# Mutating an antibody Fv against a putative pterin-4-alpha-carbinolamine dehydratase

The target, a putative bacterial pterin-4-alpha-carbinolamine dehydratase: MDHPLKKEELNDAVKILPGWDYLEGRLCSEFQFKNFVQAFSFMTAVALEAEKMNHHPDWSNSFNVVRINLVSHDSDCVTDKDILLARKIQQLATVYQD

The starting Fv, with heavy (H:) and light (L:) chains each numbered sequentially: VH: EVQLVESGGGLVQPKGSLKLSCAASGFIFSHYIMNWVRQAPGKGLEWVARIRRKSNNYVTYYADSVKDRFTISRDDSQSMLYLQMNNLKTEDTAMYYCVRFTWAYWGQGTSVTVSS VL: DIQMTQSPASLSASVGETVTITCRASGNVNNLLAWFQQKQGKSPQLLVYNAKYFRDGVPSRFSGSGSGTQYSLKINSLQPEDFGSYYCQHTHIPPYTFGGGTKLEIK

The predicted pose of the binder on its target:
Amino acid sequence: MDHPLKKEELNDAVKILPGWDYLEGRLCSEFQFKNFVQAFSFMTAVALEAEKMNHHPDWSNSFNVVRINLVSHDSDCVTDKDILLARKIQQLATVYQD
Amino acid sequence: EVQLVESGGGLVQPKGSLKLSCAASGFIFSHYIMNWVRQAPGKGLEWVARIRRKSNNYVTYYADSVKDRFTISRDDSQSMLYLQMNNLKTEDTAMYYCVRFTWAYWGQGTSVTVSS
Amino acid sequence: DIQMTQSPASLSASVGETVTITCRASGNVNNLLAWFQQKQGKSPQLLVYNAKYFRDGVPSRFSGSGSGTQYSLKINSLQPEDFGSYYCQHTHIPPYTFGGGTKLEIK
Repeated sequence: MDHPLKKEELNDAVKILPGWDYLEGRLCSEFQFKNFVQAFSFMTAVALEAEKMNHHPDWSNSFNVVRINLVSHDSDCVTDKDILLARKIQQLATVYQD
Repeated sequence: EVQLVESGGGLVQPKGSLKLSCAASGFIFSHYIMNWVRQAPGKGLEWVARIRRKSNNYVTYYADSVKDRFTISRDDSQSMLYLQMNNLKTEDTAMYYCVRFTWAYWGQGTSVTVSS
Repeated sequence: DIQMTQSPASLSASVGETVTITCRASGNVNNLLAWFQQKQGKSPQLLVYNAKYFRDGVPSRFSGSGSGTQYSLKINSLQPEDFGSYYCQHTHIPPYTFGGGTKLEIK
């Protein structure tokens, strides 16, 4: 169940998410890879996880850089689903960044 | 709460060197990409340098105007960001700001004046 | 490198007026564009990220728009606290260049 997070909960959640910033209603991160193939492979893995959760990122890619913004559009804020997806994204990033 | 405090600015002669520091507190410093941005007196903002996290091998980026003269570095154990500035020019005169990843958190700045 | 051309460089307006500041990029920045407000003697303050998302506490009279290479910041019904300098910045690929700035002054 989607649960909108209060400011204190968001601050605590971000502490365990390396490289994520909370910007009022959005979780933001940026990942860099060695080349486009690795960046795209990472995005493919994230897309599969996002589809399994039925919860999708707003994101962009330029060559070896992937920028990700997470929000729950139904509530227009960060929910526990966004935190869960961010944690899965971090796990995937460690696999594809080396 | 998130704080970024710059220090190390001052008056220096052309071709001189200066090292700026930024002390970070209120967040886990090692989790964030960091930047330096500068502003010459009465002028606009200019991005200077960026350094990534340990997971990206601390990769650095520089504006062409400072490339090969400035070195951005960090000490995650001390939560410190640095800018080593060599071969300084009068054009480097500016307020220098320490800025976190998504540009939402800025320090108060430290002033550098390069003058003969 | 992507260069940001910001206009106007300065603007005089009265409280209650509506103003628009524009920013043009020399290449596509894919909505990775930020707007900053800077008061005299203070550090810049992020207002807008990714072209249209506002930080908490930014009044609803501010609106951001644009895509590709052309972006705008509109301020409806100017208030005394809105006067200062405004900068755009792309956050797409390094170098992360800023526009030249717009000084918004009270008429």

All structures and binding outcomes here are computed predictions, not measurements.

Round 1. L:His92→Glu changes a CDR-L3 residue that hydrogen-bonds to target Ser62 and, through its backbone, to target Arg67. The variant is predicted to bind less strongly than the starting design, which remains the current lead. No reliable pose emerges, so its contacts are unknown, but a nearby arginine seems insufficient reason to put an acid here.

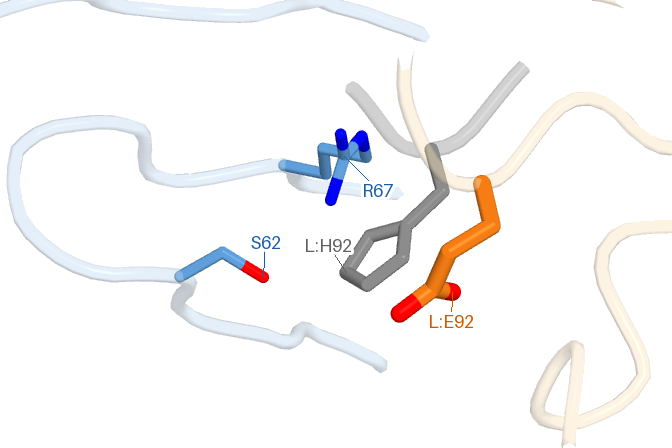
L:His92→Glu near Ser62 and Arg67, with the old side chain gray, the new one orange and target residues blue. Only one of the repeated predictions is pictured each time, with dashes for its possible hydrogen bonds; some don't hold up in repeat predictions, and the text doesn't count them.

Round 2. H:Ile28→Trp + H:Arg53→Gln + L:Tyr49→Leu alters three sites. H:Ile28 rests against target Lys15, H:Arg53 meets the target's Pro18–Gly19 loop, and framework L:Tyr49 lies on target Leu23 and Arg26, hydrogen-bonding to the Leu23 backbone. On this prediction, binding would be weaker, so the set is dropped. The pose is uncertain, and no single mutation can be blamed.

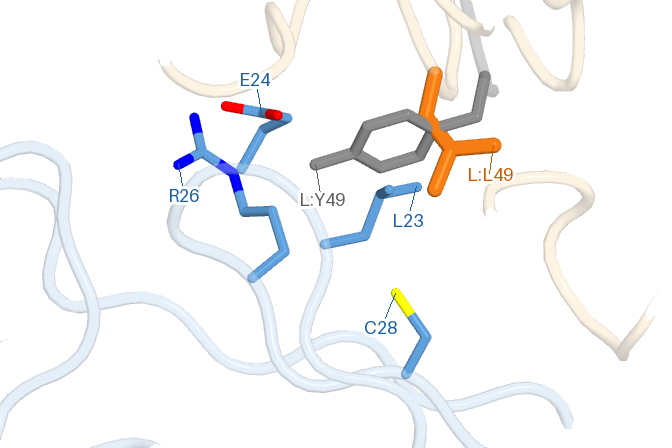
L:Tyr49→Leu near target Leu23, Glu24, Arg26 and Cys28.

Round 3. H:Thr102→Ala trims a CDR-H3 residue that hydrogen-bonds to target Asp21 and touches Leu23. In silico, affinity declines relative to the current lead, which stays. The variant has no dependable pose, but alanine lacks a hydroxyl, suggesting that the bond to Asp21 matters.

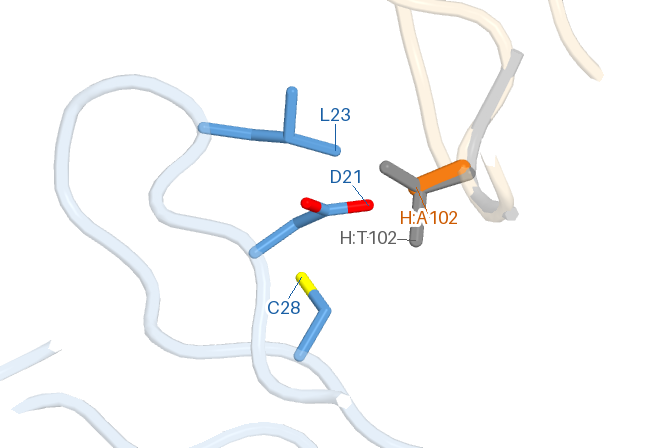
H:Thr102→Ala near target Asp21, Leu23 and Cys28.

Round 4. H:Arg52→Gly removes a CDR-H2 side chain that forms a salt bridge with target Glu30 and a hydrogen bond with Gln32. The change is predicted to hurt binding and is discarded. Its placement is unresolved; presumably glycine leaves both strand residues without this partner and may loosen the binder's loop.

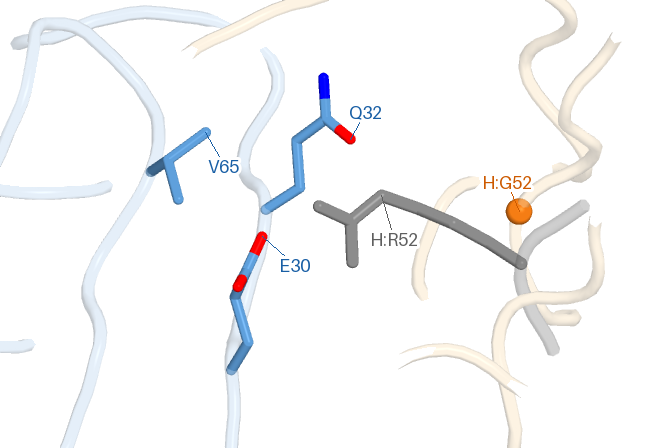
H:Arg52→Gly near target Glu30, Gln32 and Val65.

Round 5. In H:Phe101→Trp + L:Tyr49→His + L:Asp56→Ser, the CDR-H3 phenylalanine covers target Asp21, Ser29 and Glu30, the tyrosine holds Leu23, and the aspartate sits near the like charge of Glu24. This makes for a worse predicted binder, with no settled pose, and is rejected. Any relief of charge repulsion may be outweighed by the two ring swaps.

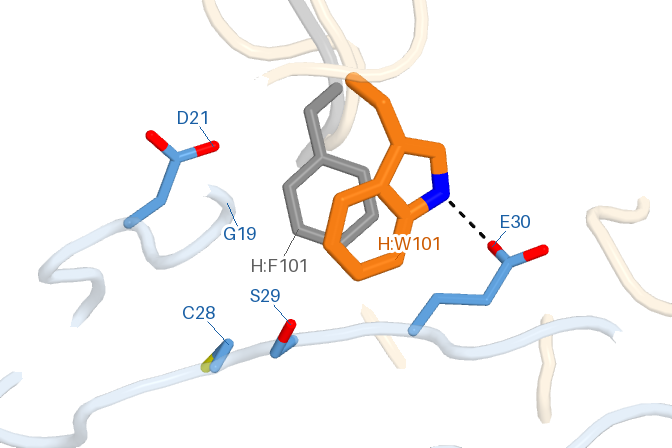
H:Phe101→Trp near target Asp21, Ser29 and Glu30.

Round 6. L:His92→Tyr puts a larger ring in place of the histidine bonded to target Ser62 and Arg67. Modelled recognition is poorer than in the current lead, so histidine stays. The pose is unreliable, but tyrosine's polar group lies farther out and may miss histidine's partners.

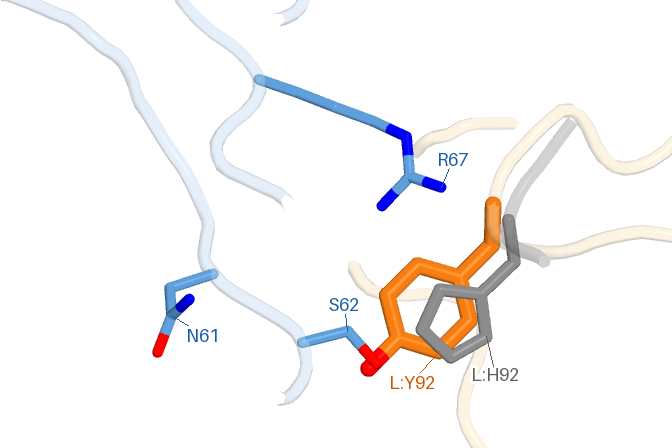
L:His92→Tyr near target Asn61, Ser62 and Arg67.

Round 7. L:His92→Trp tries a double ring at the same Ser62 and Arg67 contact on the target. The variant is expected to bind less strongly and is set aside, again without a trustworthy pose. With an acid and two larger aromatics all falling short, the site seems to suit histidine's compact, polar ring.

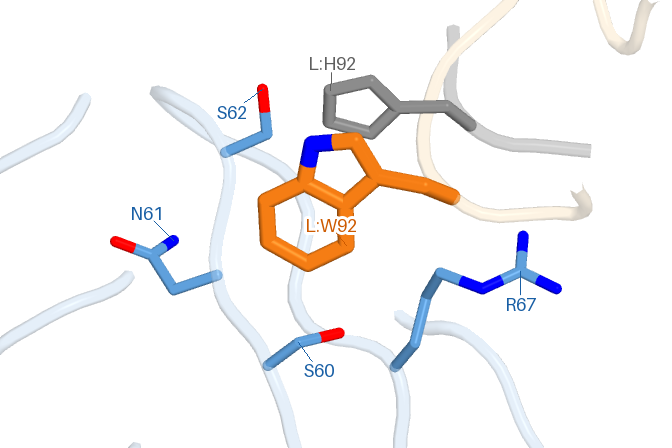
L:His92→Trp near target Ser60, Ser62 and Arg67.

Round 8. H:Phe101→Thr + L:Leu32→Tyr + L:His92→Trp shrinks the side chain over target Asp21, Ser29 and Glu30 and enlarges two that meet Arg67. On this prediction, binding would be weaker, and the current lead stands. No clear pose forms. Since L:Trp92 is unfavorable alone, little can be learned about its companions.

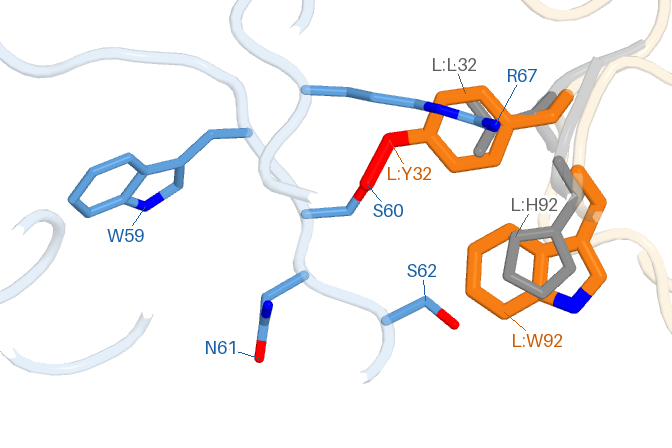
L:His92→Trp + L:Leu32→Tyr near target Ser60, Ser62 and Arg67.

Round 9. H:Phe101→His + H:Thr102→Lys + L:Tyr49→Thr replaces two neighbors that touch target Asp21, along with the tyrosine on Leu23. In silico, affinity declines, and none is kept. The pose is undetermined. Lysine could in principle pair with Asp21, but may be too long for threonine's place.

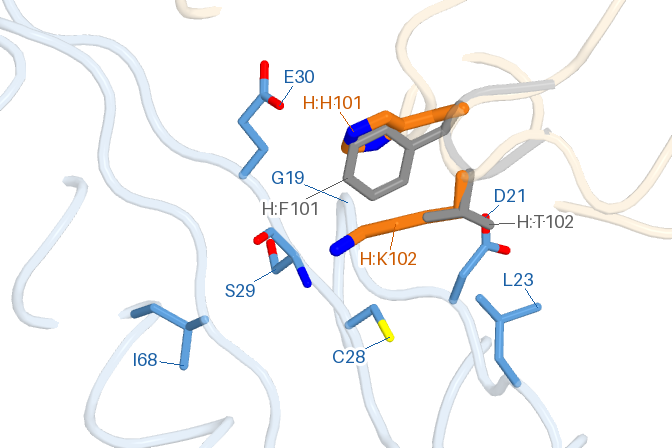
H:Phe101→His + H:Thr102→Lys, overlaid on the current lead's pose, near target Asp21, Leu23 and Glu30.

Round 10. L:Tyr53→Ile exchanges a CDR-L2 ring lying against target Arg26 for a branched aliphatic. The change is predicted to help binding, and the variant becomes the current lead. Isoleucine still touches Arg26, and L:Arg55 gains a salt bridge to target Glu24, while L:Tyr49 loses its Leu23 hydrogen bond and Arg26 contact. The smaller side chain may let the loop settle into that charge pairing.

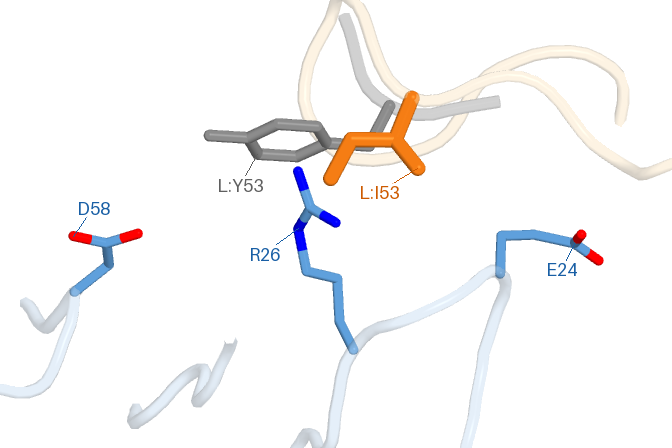
L:Tyr53→Ile near target Glu24, Arg26 and Asp58.

Round 11. H:Phe101→Thr + L:Leu32→Gln + L:Ile53→Tyr changes the residues on the target's Asp21–Ser29–Glu30 patch, Arg67 and Arg26, respectively. It makes for a much worse predicted binder, lacking a credible pose, and is dropped. Undoing round 10 likely contributes, and losing the phenylalanine's broad contact may too.

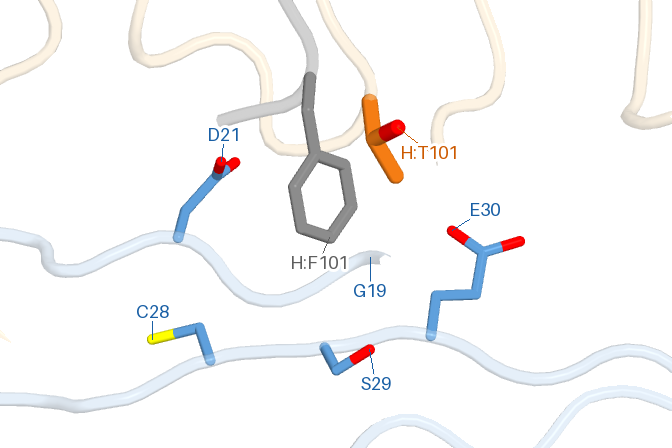
H:Phe101→Thr near target Asp21, Ser29 and Glu30.

Round 12. H:Ile28→Thr + H:Arg52→Tyr + L:His92→Phe replaces the partners of target Lys15, of Glu30 and Gln32, and of Arg67. Modelled recognition is far poorer than in the current lead, which stays. No pose is secure enough to assign blame, though the earlier single mutations make L:Phe92 a suspect.

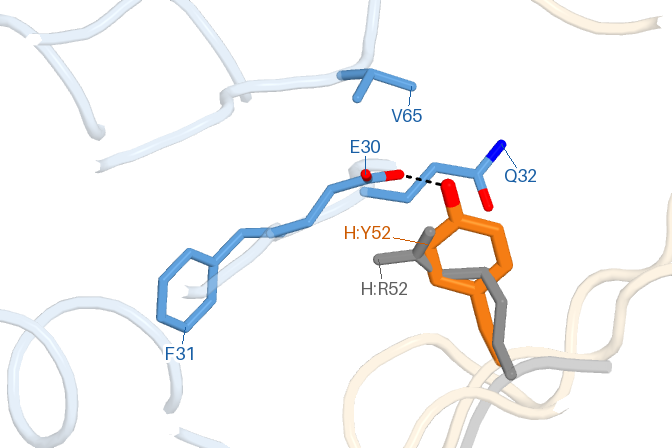
H:Arg52→Tyr near target Glu30, Phe31, Gln32 and Val65.

Round 13. H:Arg50→His + L:Tyr49→Phe + L:Tyr96→Ile changes an arginine paired with target Glu30, a tyrosine now against Leu23 and Cys28, and a tyrosine with no steady contact. The variant is predicted to bind far less strongly and is rejected. Its pose is unclear, but histidine, shorter and mostly neutral, is unlikely to preserve the salt bridge.

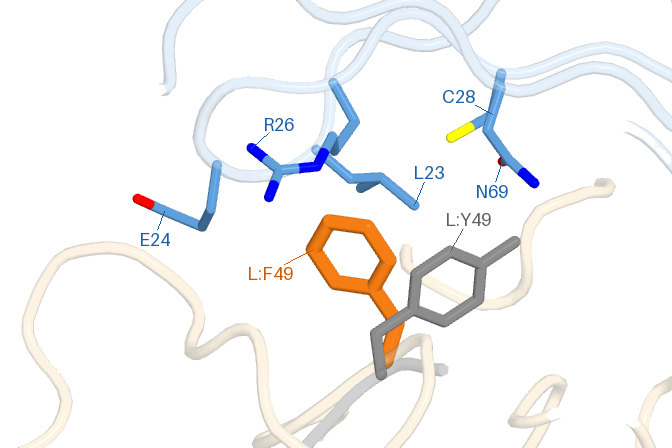
L:Tyr49→Phe near target Leu23, Arg26 and Cys28.

Round 14. In H:Arg100→Tyr + L:Phe54→Tyr + L:Tyr96→Lys, the arginine forms a salt bridge with target Asp21, the phenylalanine grazes Glu24, and the tyrosine has no regular partner. On this prediction, binding would be much weaker, so the current lead holds. No firm pose emerges; removing Asp21's countercharge is a plausible but unisolated cause.

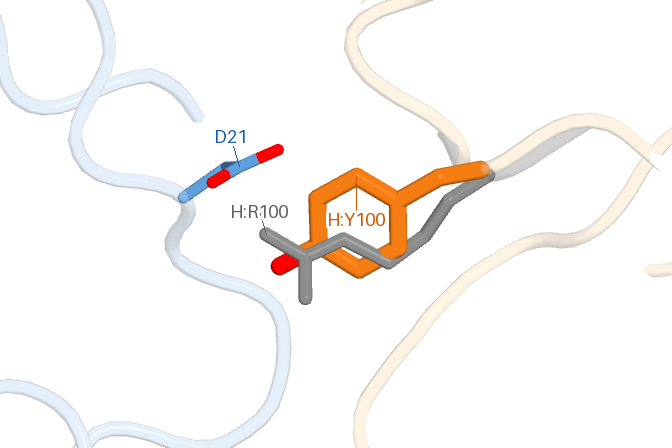
H:Arg100→Tyr, overlaid on the current lead's pose, near target Asp21.

Round 15. H:Arg53→Leu + H:Val59→Ser + L:Leu32→Glu alters residues that touch target Gly19, skim Gln32 and lean on Arg67, respectively. In silico, affinity improves greatly, giving a new current lead. L:Glu32 adds a salt bridge to Arg67 and a hydrogen bond to target Ser60, H:Ser59 bonds to Gln32, and H:Leu53 only brushes Pro18 and Gly19. L:Tyr49 also regains its Leu23 bond. Matching polar target groups with polar partners likely helps, though credit cannot be divided.

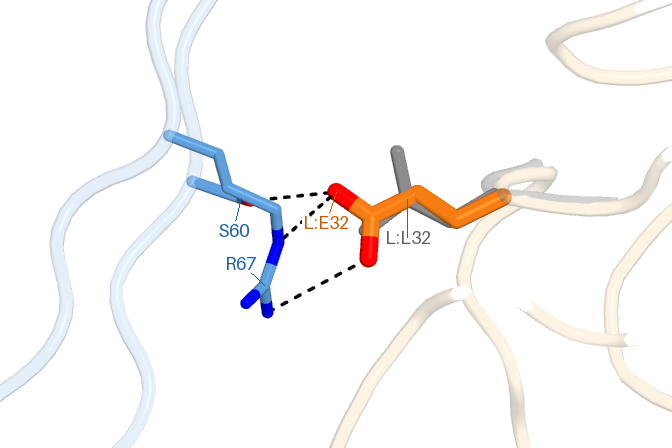
L:Leu32→Glu near target Ser60 and Arg67.

Round 16. In H:Asn57→Glu + H:Arg100→Lys + H:Ala104→Arg, the asparagine has no lasting contact, the arginine pairs with target Asp21, and the alanine grazes Leu23. The change is predicted to hurt binding badly and is discarded. H:Lys100 keeps the Asp21 salt bridge, and H:Glu57 stays unengaged. H:Arg104 meets Leu23 and pairs with target Glu24, but L:Arg55 loses its own bridge there, and L:His92 loses a bond to Arg67. The new arginine may merely displace an existing partner, although that hardly explains so large a drop.

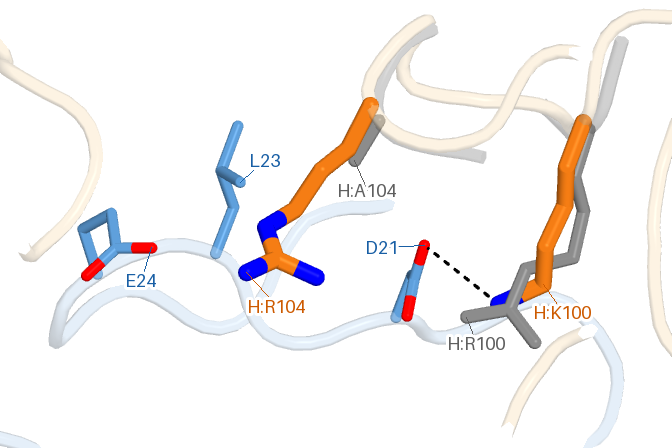
H:Ala104→Arg + H:Arg100→Lys near target Asp21, Leu23 and Glu24.

Round 17. H:Arg52→Tyr + H:Asn56→Thr + L:Ile93→Ser replaces the arginine on target Glu30 and Gln32, an asparagine bonded to the Gln32 backbone, and an isoleucine skimming Ser62 and Arg67. This makes for a better predicted binder, and all three are kept. H:Tyr52 hydrogen-bonds to Glu30 and lies against it and Gln32, while H:Thr56 and L:Ser93 make only glancing contacts. L:Tyr96 now bonds to Glu30, and H:Tyr61 reaches target Asn64 and Val65. Unlike glycine, tyrosine apparently fills the arginine's space, suggesting that round 12 suffered from its other mutations.

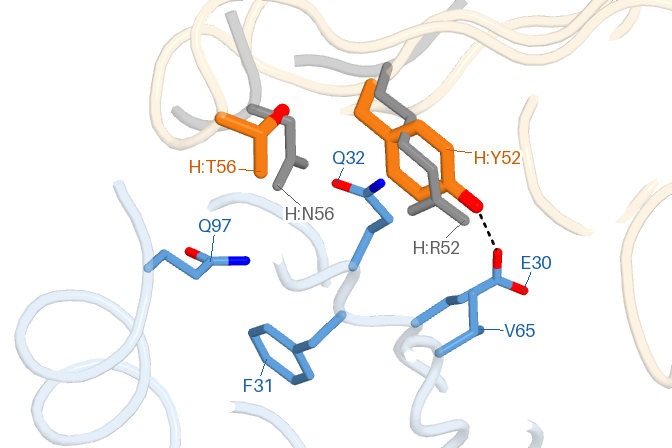
H:Arg52→Tyr + H:Asn56→Thr near target Glu30, Gln32 and Gln97.

The best design combines rounds 10, 15 and 17 and is predicted to bind far better than the start, with a confidently modelled interface: VH: EVQLVESGGGLVQPKGSLKLSCAASGFIFSHYIMNWVRQAPGKGLEWVARIYLKSTNYSTYYADSVKDRFTISRDDSQSMLYLQMNNLKTEDTAMYYCVRFTWAYWGQGTSVTVSS VL: DIQMTQSPASLSASVGETVTITCRASGNVNNELAWFQQKQGKSPQLLVYNAKIFRDGVPSRFSGSGSGTQYSLKINSLQPEDFGSYYCQHTHSPPYTFGGGTKLEIK

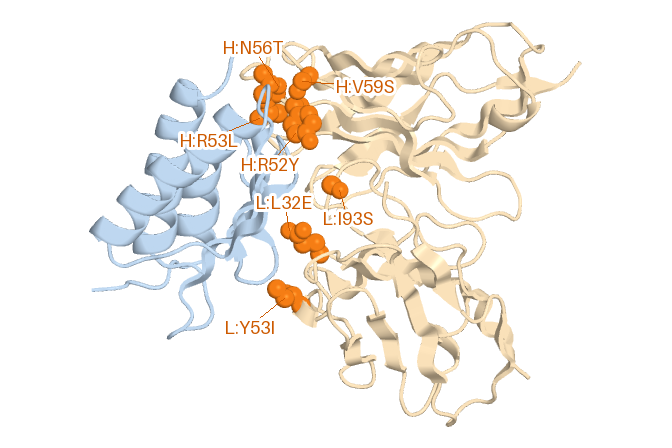
The final complex, with the target pale blue, the binder pale orange and side chains that differ from the start as orange spheres.

The predictions favor a binder that complements the charges on this target's strands. Target Asp21 takes a cation at H:Arg100, a small hydroxyl at H:Thr102 and ring contact from H:Phe101. Glu30 takes a salt bridge from H:Arg50 and hydrogen bonds from H:Tyr52 and L:Tyr96, while Gln32 suits the hydroxyls of H:Ser59 and H:Tyr61. Arg67 pairs with an acid at L:Glu32, with compact, polar L:His92 alongside. Around target Leu23, Glu24 and Arg26, the favored arrangement is aromatic L:Tyr49, cationic L:Arg55 and aliphatic L:Ile53.

The clearest things to avoid, each predicted to weaken binding alone, are an acid or large aromatic at L:92, glycine at H:52 and alanine at H:102. Replacing H:Arg50, H:Arg100, H:Phe101 or L:Tyr49, or adding a second cation beside target Glu24, also looks unfavorable, though that evidence comes only from combined mutations.